# Nanobody replacements against a VapC ribonuclease

The target is a PIN domain ribonuclease of the VapC toxin family from Cytophagia, and the sequence used may be only one domain of the protein. The binder was a 123-residue nanobody. All structures and binding outcomes here were computed by a model, and none was measured in an assay.

Target sequence: MSARFEINGVELVVDTNVLINLAEGKPGLDQYVNGNRLYVSSITEIELLGWYKITKEQVAFFTLLLSDCKIVGLKSEVKKLAIGLKQKQKVRLPDAIIAATSLYLDLPLVTYDSGFEKIKNENLILLS

Starting nanobody: QVQLVESGGGLVQAGGSLRLSCAASGFTFSYAHIGWYRQAPGKEREFVAAISWRSGSTYYADSVKGRFTISRDNAKNTVYLQMNSLKPEDTAVYYCAVIRVSSGGPHNFETYWGQGTQVTVSS

Co-folded model of the target and the binder:
Amino acid sequence: MSARFEINGVELVVDTNVLINLAEGKPGLDQYVNGNRLYVSSITEIELLGWYKITKEQVAFFTLLLSDCKIVGLKSEVKKLAIGLKQKQKVRLPDAIIAATSLYLDLPLVTYDSGFEKIKNENLILLS
Amino acid sequence: QVQLVESGGGLVQAGGSLRLSCAASGFTFSYAHIGWYRQAPGKEREFVAAISWRSGSTYYADSVKGRFTISRDNAKNTVYLQMNSLKPEDTAVYYCAVIRVSSGGPHNFETYWGQGTQVTVSS
Repeated sequence: MSARFEINGVELVVDTNVLINLAEGKPGLDQYVNGNRLYVSSITEIELLGWYKITKEQVAFFTLLLSDCKIVGLKSEVKKLAIGLKQKQKVRLPDAIIAATSLYLDLPLVTYDSGFEKIKNENLILLS
Repeated sequence: QVQLVESGGGLVQAGGSLRLSCAASGFTFSYAHIGWYRQAPGKEREFVAAISWRSGSTYYADSVKGRFTISRDNAKNTVYLQMNSLKPEDTAVYYCAVIRVSSGGPHNFETYWGQGTQVTVSS
């Protein structure tokens, strides 16, 4: 395939750790994210920007990183799905909201966290 | 080794324009964010503008929005800051910077600064 014909049109939900590893330049992530539209939960926005000791440089960096993504808020439907997930199995609140965002959008979730495997019926892309 | 070399500074009349360049080398650009910062005498360094190397998305400080434009040339590993409608309060040393997240989490940052280029806007 020539370098001119990237794979496009795939929409993916990524969790906070995948976004951080992308920002680090971790090898092997480009194939999942290049040419694709990335969605993140507002949980990811809070986790990145909400650090007590965050500097102005870090704010600028994460603001720009997040501008490359579509941020999905904690809408009524996402909240309802997250509540249901927490009622069905033991899952931490941030993970429930991220998984609910993937379910709400009906999009694959890309993550390094195998803990998402217990949530049924997602197009889970588990990275190692 | 990361190297950042700024150029294009100088003396300009208020209302004038300057274009700054930052030639960058010594790192992988795929996921770097490159920005411009400035420091006036006796003041703290402040953010001016940044651009995502991957997407070309831009972010501006309110004080320069509409007057300054950041752009990139990935083939030349160069970032530009086009500064229009310059004001005396834009007088500062302008620094190019690369900020990377390093291993150990999202708050473990490395910042690489250029040596700076002086911009002086006379009234």

The site was largely helical. It included the target's I20 to E24 stretch and its E57 to D68 stretch, where the hydrophobic F61, F62, L64 and L65 lie between acidic ends. Residues are numbered sequentially along each chain, without an antibody numbering scheme. Every replacement was made in the nanobody, and each trial was built on and compared with the reference, the best design up to that point.

## Trial 1: E110→P

With E110→P in CDR3, the nanobody was predicted to bind more loosely. The glutamate had made no steady contact with the target, yet the proline variant could not be placed with confidence. Contacts do not explain this, though proline restricts the backbone and may have distorted the loop. The starting design remained the reference.

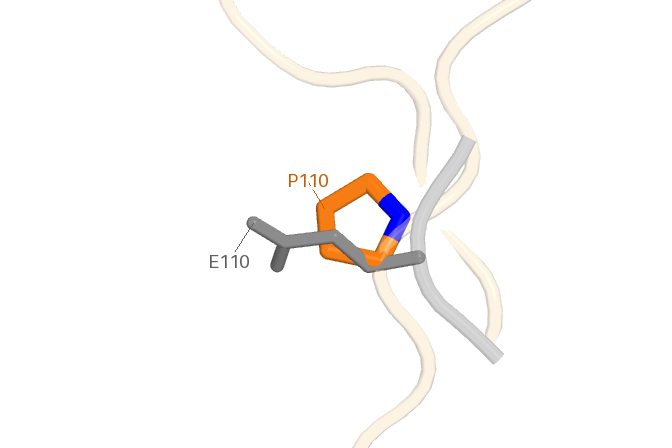
E110→P is shown with no target residue near enough to draw; close-ups use gray for the old side chain, orange for the new one and blue for target residues. These views use one predicted model apiece and draw its polar contacts as dashes; the text follows the consensus of the predictions, so the two can differ.

## Trial 2: H33→V and V101→T

The variant combining H33→V in CDR1 with V101→T in CDR3 was predicted to bind more strongly than the reference. H33 had hydrogen-bonded to the backbone of target F61 and lain against F61, L64 and L65. Valine kept only the packing with F61 and L64. Threonine, shaped like the valine it replaced but bearing a hydroxyl, stayed against target F61 and F62 and added hydrogen bonds to the backbone of I20 and E24.

Framework Y37 also gained a hydrogen bond to target E57. Neither replacement was tested alone, so the credit cannot be divided, and both were carried forward.

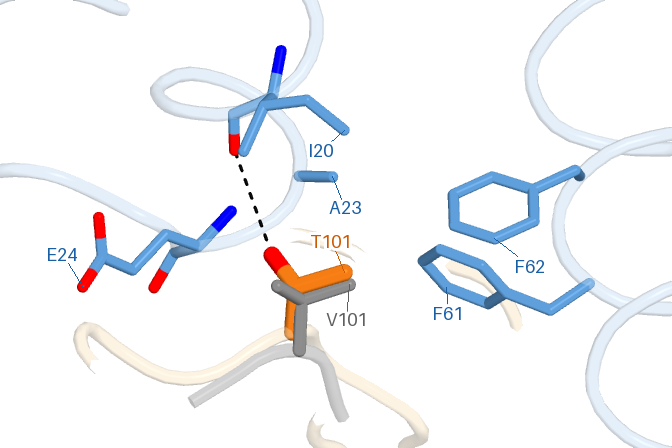
V101→T is shown with target I20, A23, E24, F61 and F62.

## Trial 3: R100→V and F109→Y

Set against the reference, the CDR3 variant with R100→V and F109→Y was a much weaker predicted binder. R100 had only grazed the target around E24, while F109 had rested against target E57, Q58, F61 and F62. The variant had no reliable binding pose. An added hydroxyl might fit poorly beside the target's aromatic rings, or valine might have altered the loop, but the effects could not be separated. Both were dropped.

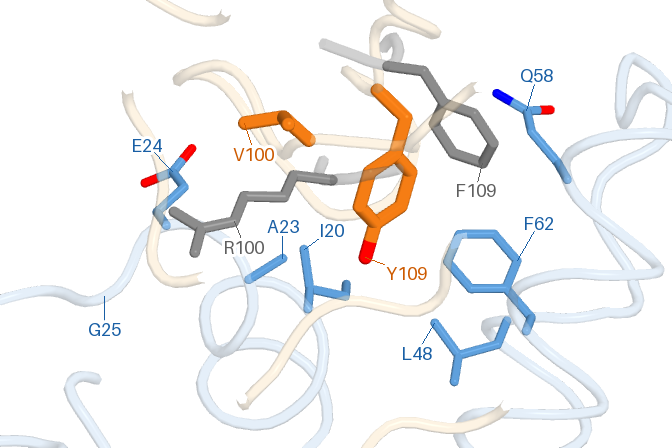
R100→V and F109→Y are shown with target I20, A23, E24, G25, L48, Q58 and F62.

## Trial 4: Y31→F

The Y31→F variant, altered in CDR1, gained predicted affinity. Tyrosine had touched target L22, V33, L38 and D68, and phenylalanine kept these while also reaching L19 and L65. This pocket is mostly hydrophobic, so removing the hydroxyl probably let the ring settle in without burying a polar group. Elsewhere, nanobody R100 came to rest against target E24 as S103 lost its hydrogen bond there. This variant became the reference.

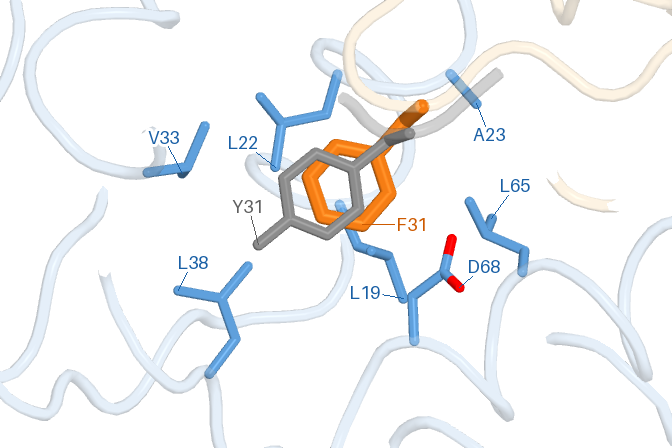
Y31→F is shown with target L19, L22, A23, V33, L38, L65 and D68.

## Trial 5: S55→D

S55→D in CDR2 weakened predicted binding sharply. The serine had hydrogen-bonded to target S67 and D68, engaging D68 through its backbone as well. With aspartate, no dependable pose emerged. The likely cause was a negative charge set beside D68 in place of a hydroxyl that could donate a hydrogen bond to it. Serine was kept.

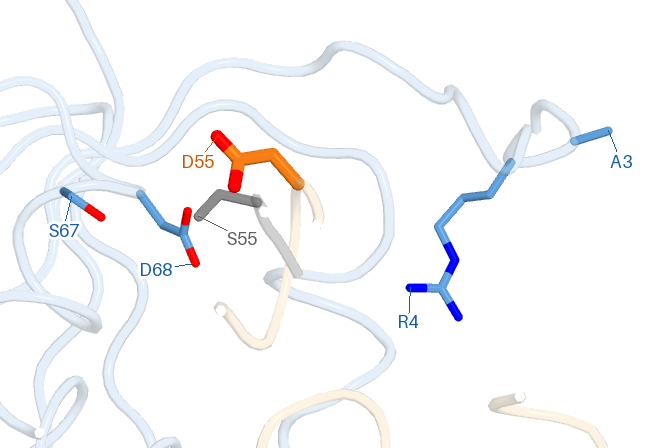
S55→D is shown with target A3, R4, S67 and D68.

## Trial 6: T101→P

With T101→P in CDR3, the nanobody was expected to bind about as before. Proline kept the packing against target I20, A23 and F61 but gave up the hydrogen bonds to the backbone of I20 and E24. Nanobody Y37 also lost its bond to target E57. Either these bonds contributed little or proline's rigidity made up for them. With no clear gain, threonine stayed.

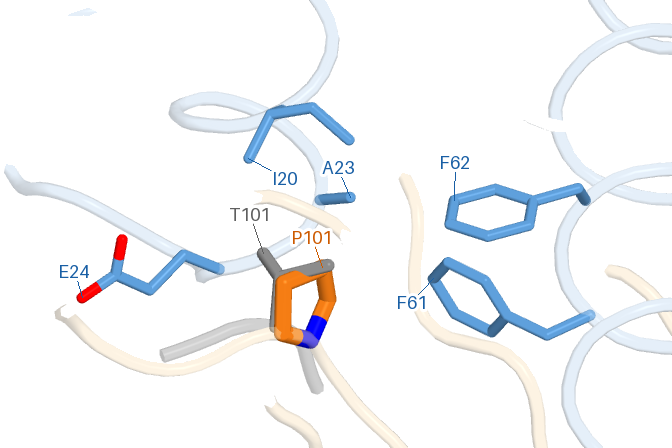
T101→P is shown with target I20, A23, E24, F61 and F62.

## Trial 7: R54→T

The R54→T variant, altered in CDR2, was modelled as binding far less strongly than the reference. Arginine had lain along target D68 and reached the backbone of target V33 and N36 with hydrogen bonds. The shorter threonine bonded to D68 instead, and the pose shifted. Nanobody W53 moved against target V33 and L38, while F31 lost touch with L38 and D68. Arginine's reach therefore seemed to help hold CDR1 in its pocket, and it was retained.

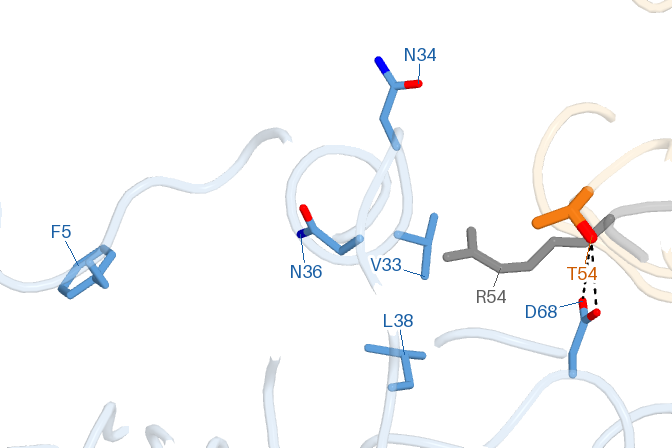
R54→T is shown with target F5, V33, N34, N36, L38 and D68.

## Trial 8: S55→M

Compared with the reference, the S55→M variant was a weaker predicted binder. Methionine lay against target D68 but made none of the serine's hydrogen bonds, and a new bond from nanobody R54 to the D68 backbone evidently did not compensate. The loss was milder than with aspartate, consistent with both giving up the hydroxyl but only aspartate adding repulsion. The reference was unchanged.

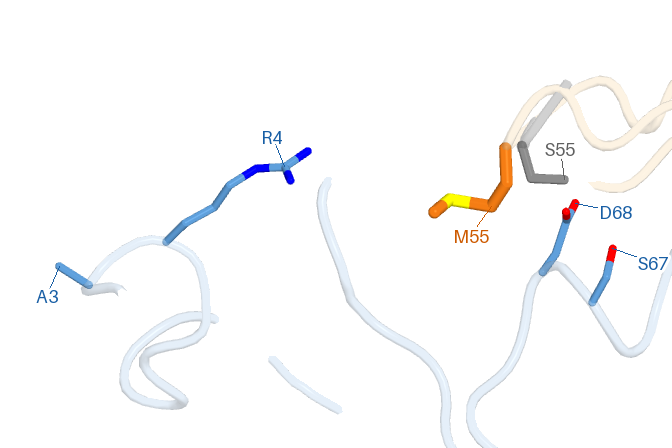
S55→M is shown with target A3, R4, S67 and D68.

## Trial 9: R54→K and R100→Y

The variant with R54→K in CDR2 and R100→Y in CDR3 lost a great deal of predicted affinity. Lysine kept the positive charge and the bond to the backbone of target N36, but lost the bond to target V33. Tyrosine still touched target E24, yet the bonds from nanobody positions 100 and 101 to its backbone disappeared. Arginine's broad guanidinium group can donate hydrogen bonds in ways neither replacement can copy, although the loss could not be assigned to one position. Neither was kept.

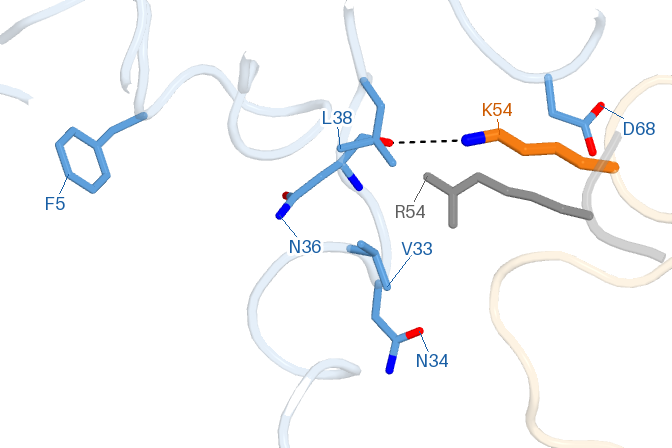
R54→K is shown with target F5, V33, N34, N36, L38 and D68.

## Trial 10: S30→K

S30→K in CDR1 greatly weakened the computed binding. Serine had hydrogen-bonded to target D30. Lysine might have paired with that acid, but it merely brushed target N34 and the pose shifted. New backbone hydrogen bonds formed with target A23 and G25, while nanobody F31 drew away from target L38, L65 and D68. The long side chain apparently could not serve where the short one had, so serine stayed.

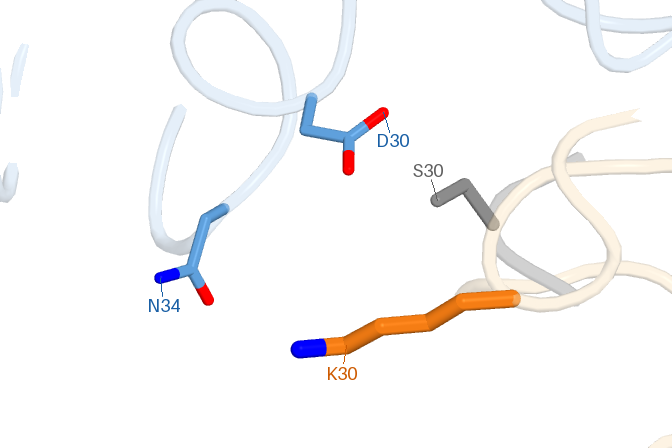
S30→K is shown with target D30 and N34.

## Trial 11: V33→M

With V33→M in CDR1, the nanobody was predicted to hold the target more loosely. Methionine kept valine's packing against target F61 and L64 and extended to L65, so lost contacts do not explain the result. The original histidine had also reached L65, which hints that a compact side chain suits this spot better. Valine was retained.

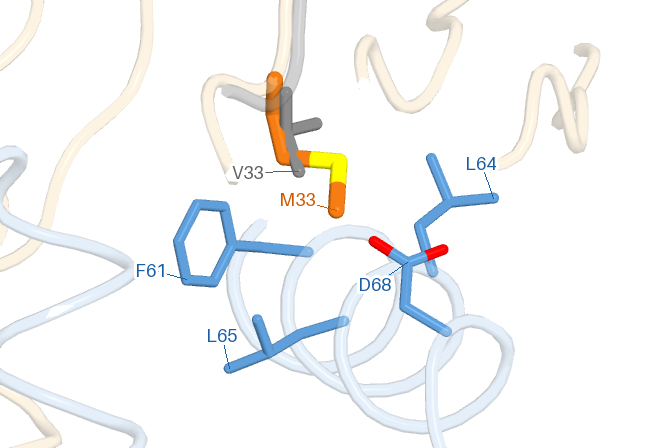
Nanobody V33→M is shown with target F61, L64, L65 and D68.

## Trial 12: F31→N

The F31→N variant was predicted to bind much less strongly than the reference. Of the pocket residues that phenylalanine had touched, the small, polar asparagine reached only target L22. Hydrogen bonds from nanobody Y37 to target E57 and from R100 to the E24 backbone were also lost. Together with the tyrosine comparison, this suggested that the pocket needs both bulk and a nonpolar surface. Phenylalanine stayed.

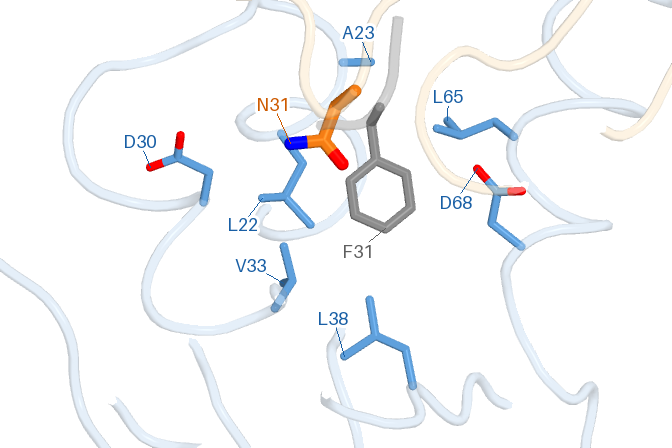
F31→N is shown with target L22, A23, D30, V33, L38, L65 and D68.

## Trial 13: F109→L

Against the reference, the CDR3 variant F109→L was a stronger predicted binder. Leucine kept the packing with target Q58 and F61 and gave up F62, while nearby nanobody H107 gained a hydrogen bond to the backbone of target E47. A smaller hydrophobic side chain may have allowed the loop to seat more closely. This variant became the reference.

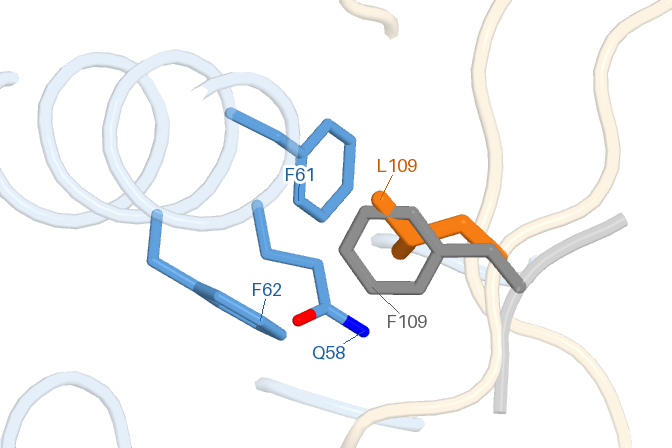
F109→L is shown with target Q58, F61 and F62.

## Trial 14: S57→N

The S57→N variant, altered in CDR2, roughly kept the reference's predicted affinity. Like serine, asparagine hydrogen-bonded to target S67, and it added packing and a bond to that residue's backbone. However, nanobody S55 lost its bond to S67 and part of its hold on D68. The gains and losses appeared to cancel, and serine was kept.

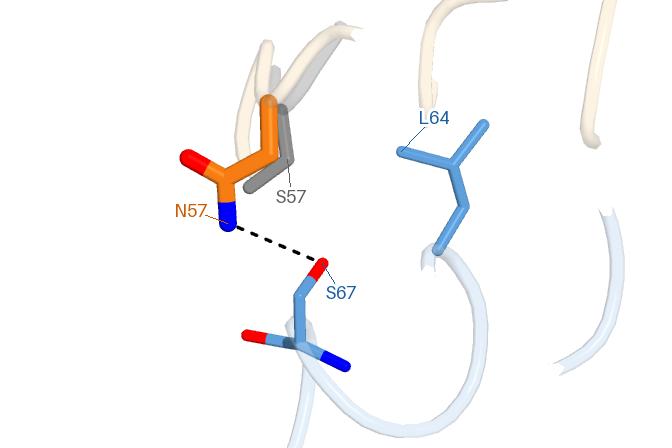
S57→N is shown with target L64 and S67.

## Trial 15: S57→N and R100→S

Combining S57→N in CDR2 with R100→S in CDR3 weakened predicted binding. Asparagine again bonded to target S67 at the expense of nanobody S55. Arginine had lain against target E24 and hydrogen-bonded to its backbone, whereas serine only skimmed A23, E24 and F61. Since S57→N alone had been about neutral, R100→S was the likelier cause. The pair was dropped.

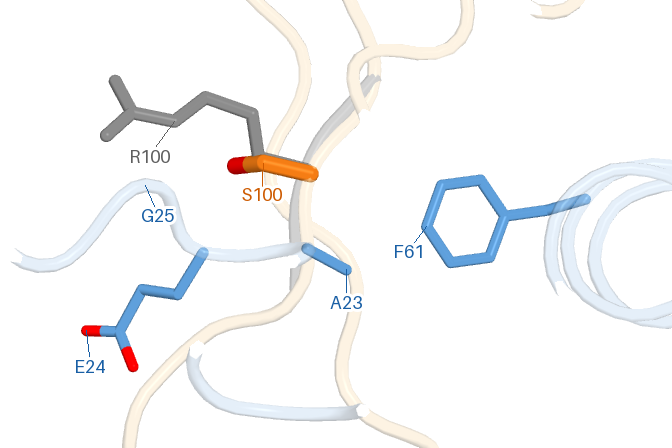
R100→S, made together with S57→N, is shown with target A23, E24, G25 and F61.

## Trial 16: R100→S

With R100→S alone, the nanobody was predicted to bind more loosely. The packing and backbone hydrogen bond at target E24 again gave way to glancing contact, and nanobody S55 no longer rested against target D68. This replacement was thus enough to produce a loss, probably because serine lacks arginine's reach and its charge beside an acidic residue. Arginine was kept.

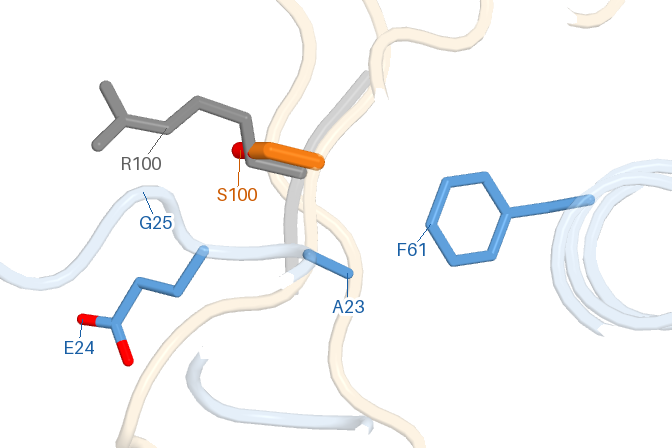
R100→S is shown with target A23, E24, G25 and F61.

## The final design

The best design was the one from trial 13, carrying Y31→F, H33→V, V101→T and F109→L. It was predicted to bind far better than the starting nanobody, with a confidently modelled interface.

Final nanobody: QVQLVESGGGLVQAGGSLRLSCAASGFTFSFAVIGWYRQAPGKEREFVAAISWRSGSTYYADSVKGRFTISRDNAKNTVYLQMNSLKPEDTAVYYCAVIRTSSGGPHNLETYWGQGTQVTVSS

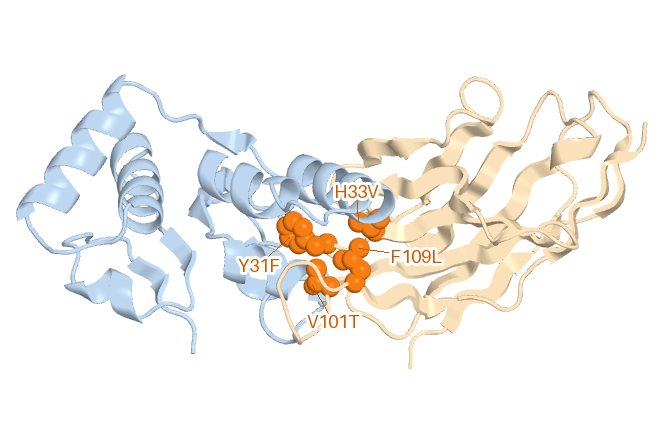
The final complex is shown with the target in pale blue, the nanobody in pale orange and the side chains that differ from the start as orange spheres.

## What this target wants from a binder

The predictions favored a hydrophobic center with well-fitted side chains. Nanobody position 31 did best with phenylalanine in the pocket lined by target L19, L22, V33, L38 and L65. Around target F61, valine was preferred to methionine at nanobody position 33 and leucine to phenylalanine at 109, while threonine and proline served about equally at 101. Nanobody Y37, Y59, I99, P106 and H107 also made contacts but were never varied.

At the acidic rim, the predictions favored small hydroxyl side chains at nanobody positions 30 and 55, facing target D30 and D68. They also favored arginine at 54, reaching the backbone of target V33 and N36, and at 100, beside target E24. Position 57 accepted serine or asparagine.

The changes they disfavored were a negative charge beside target D68, a small polar residue at nanobody position 31, long side chains at 30, 33 or 55, shortening either arginine, and proline at 110. Added contacts alone were a poor guide, and the largest predicted losses often came with nanobody position 31 losing its hold on the pocket.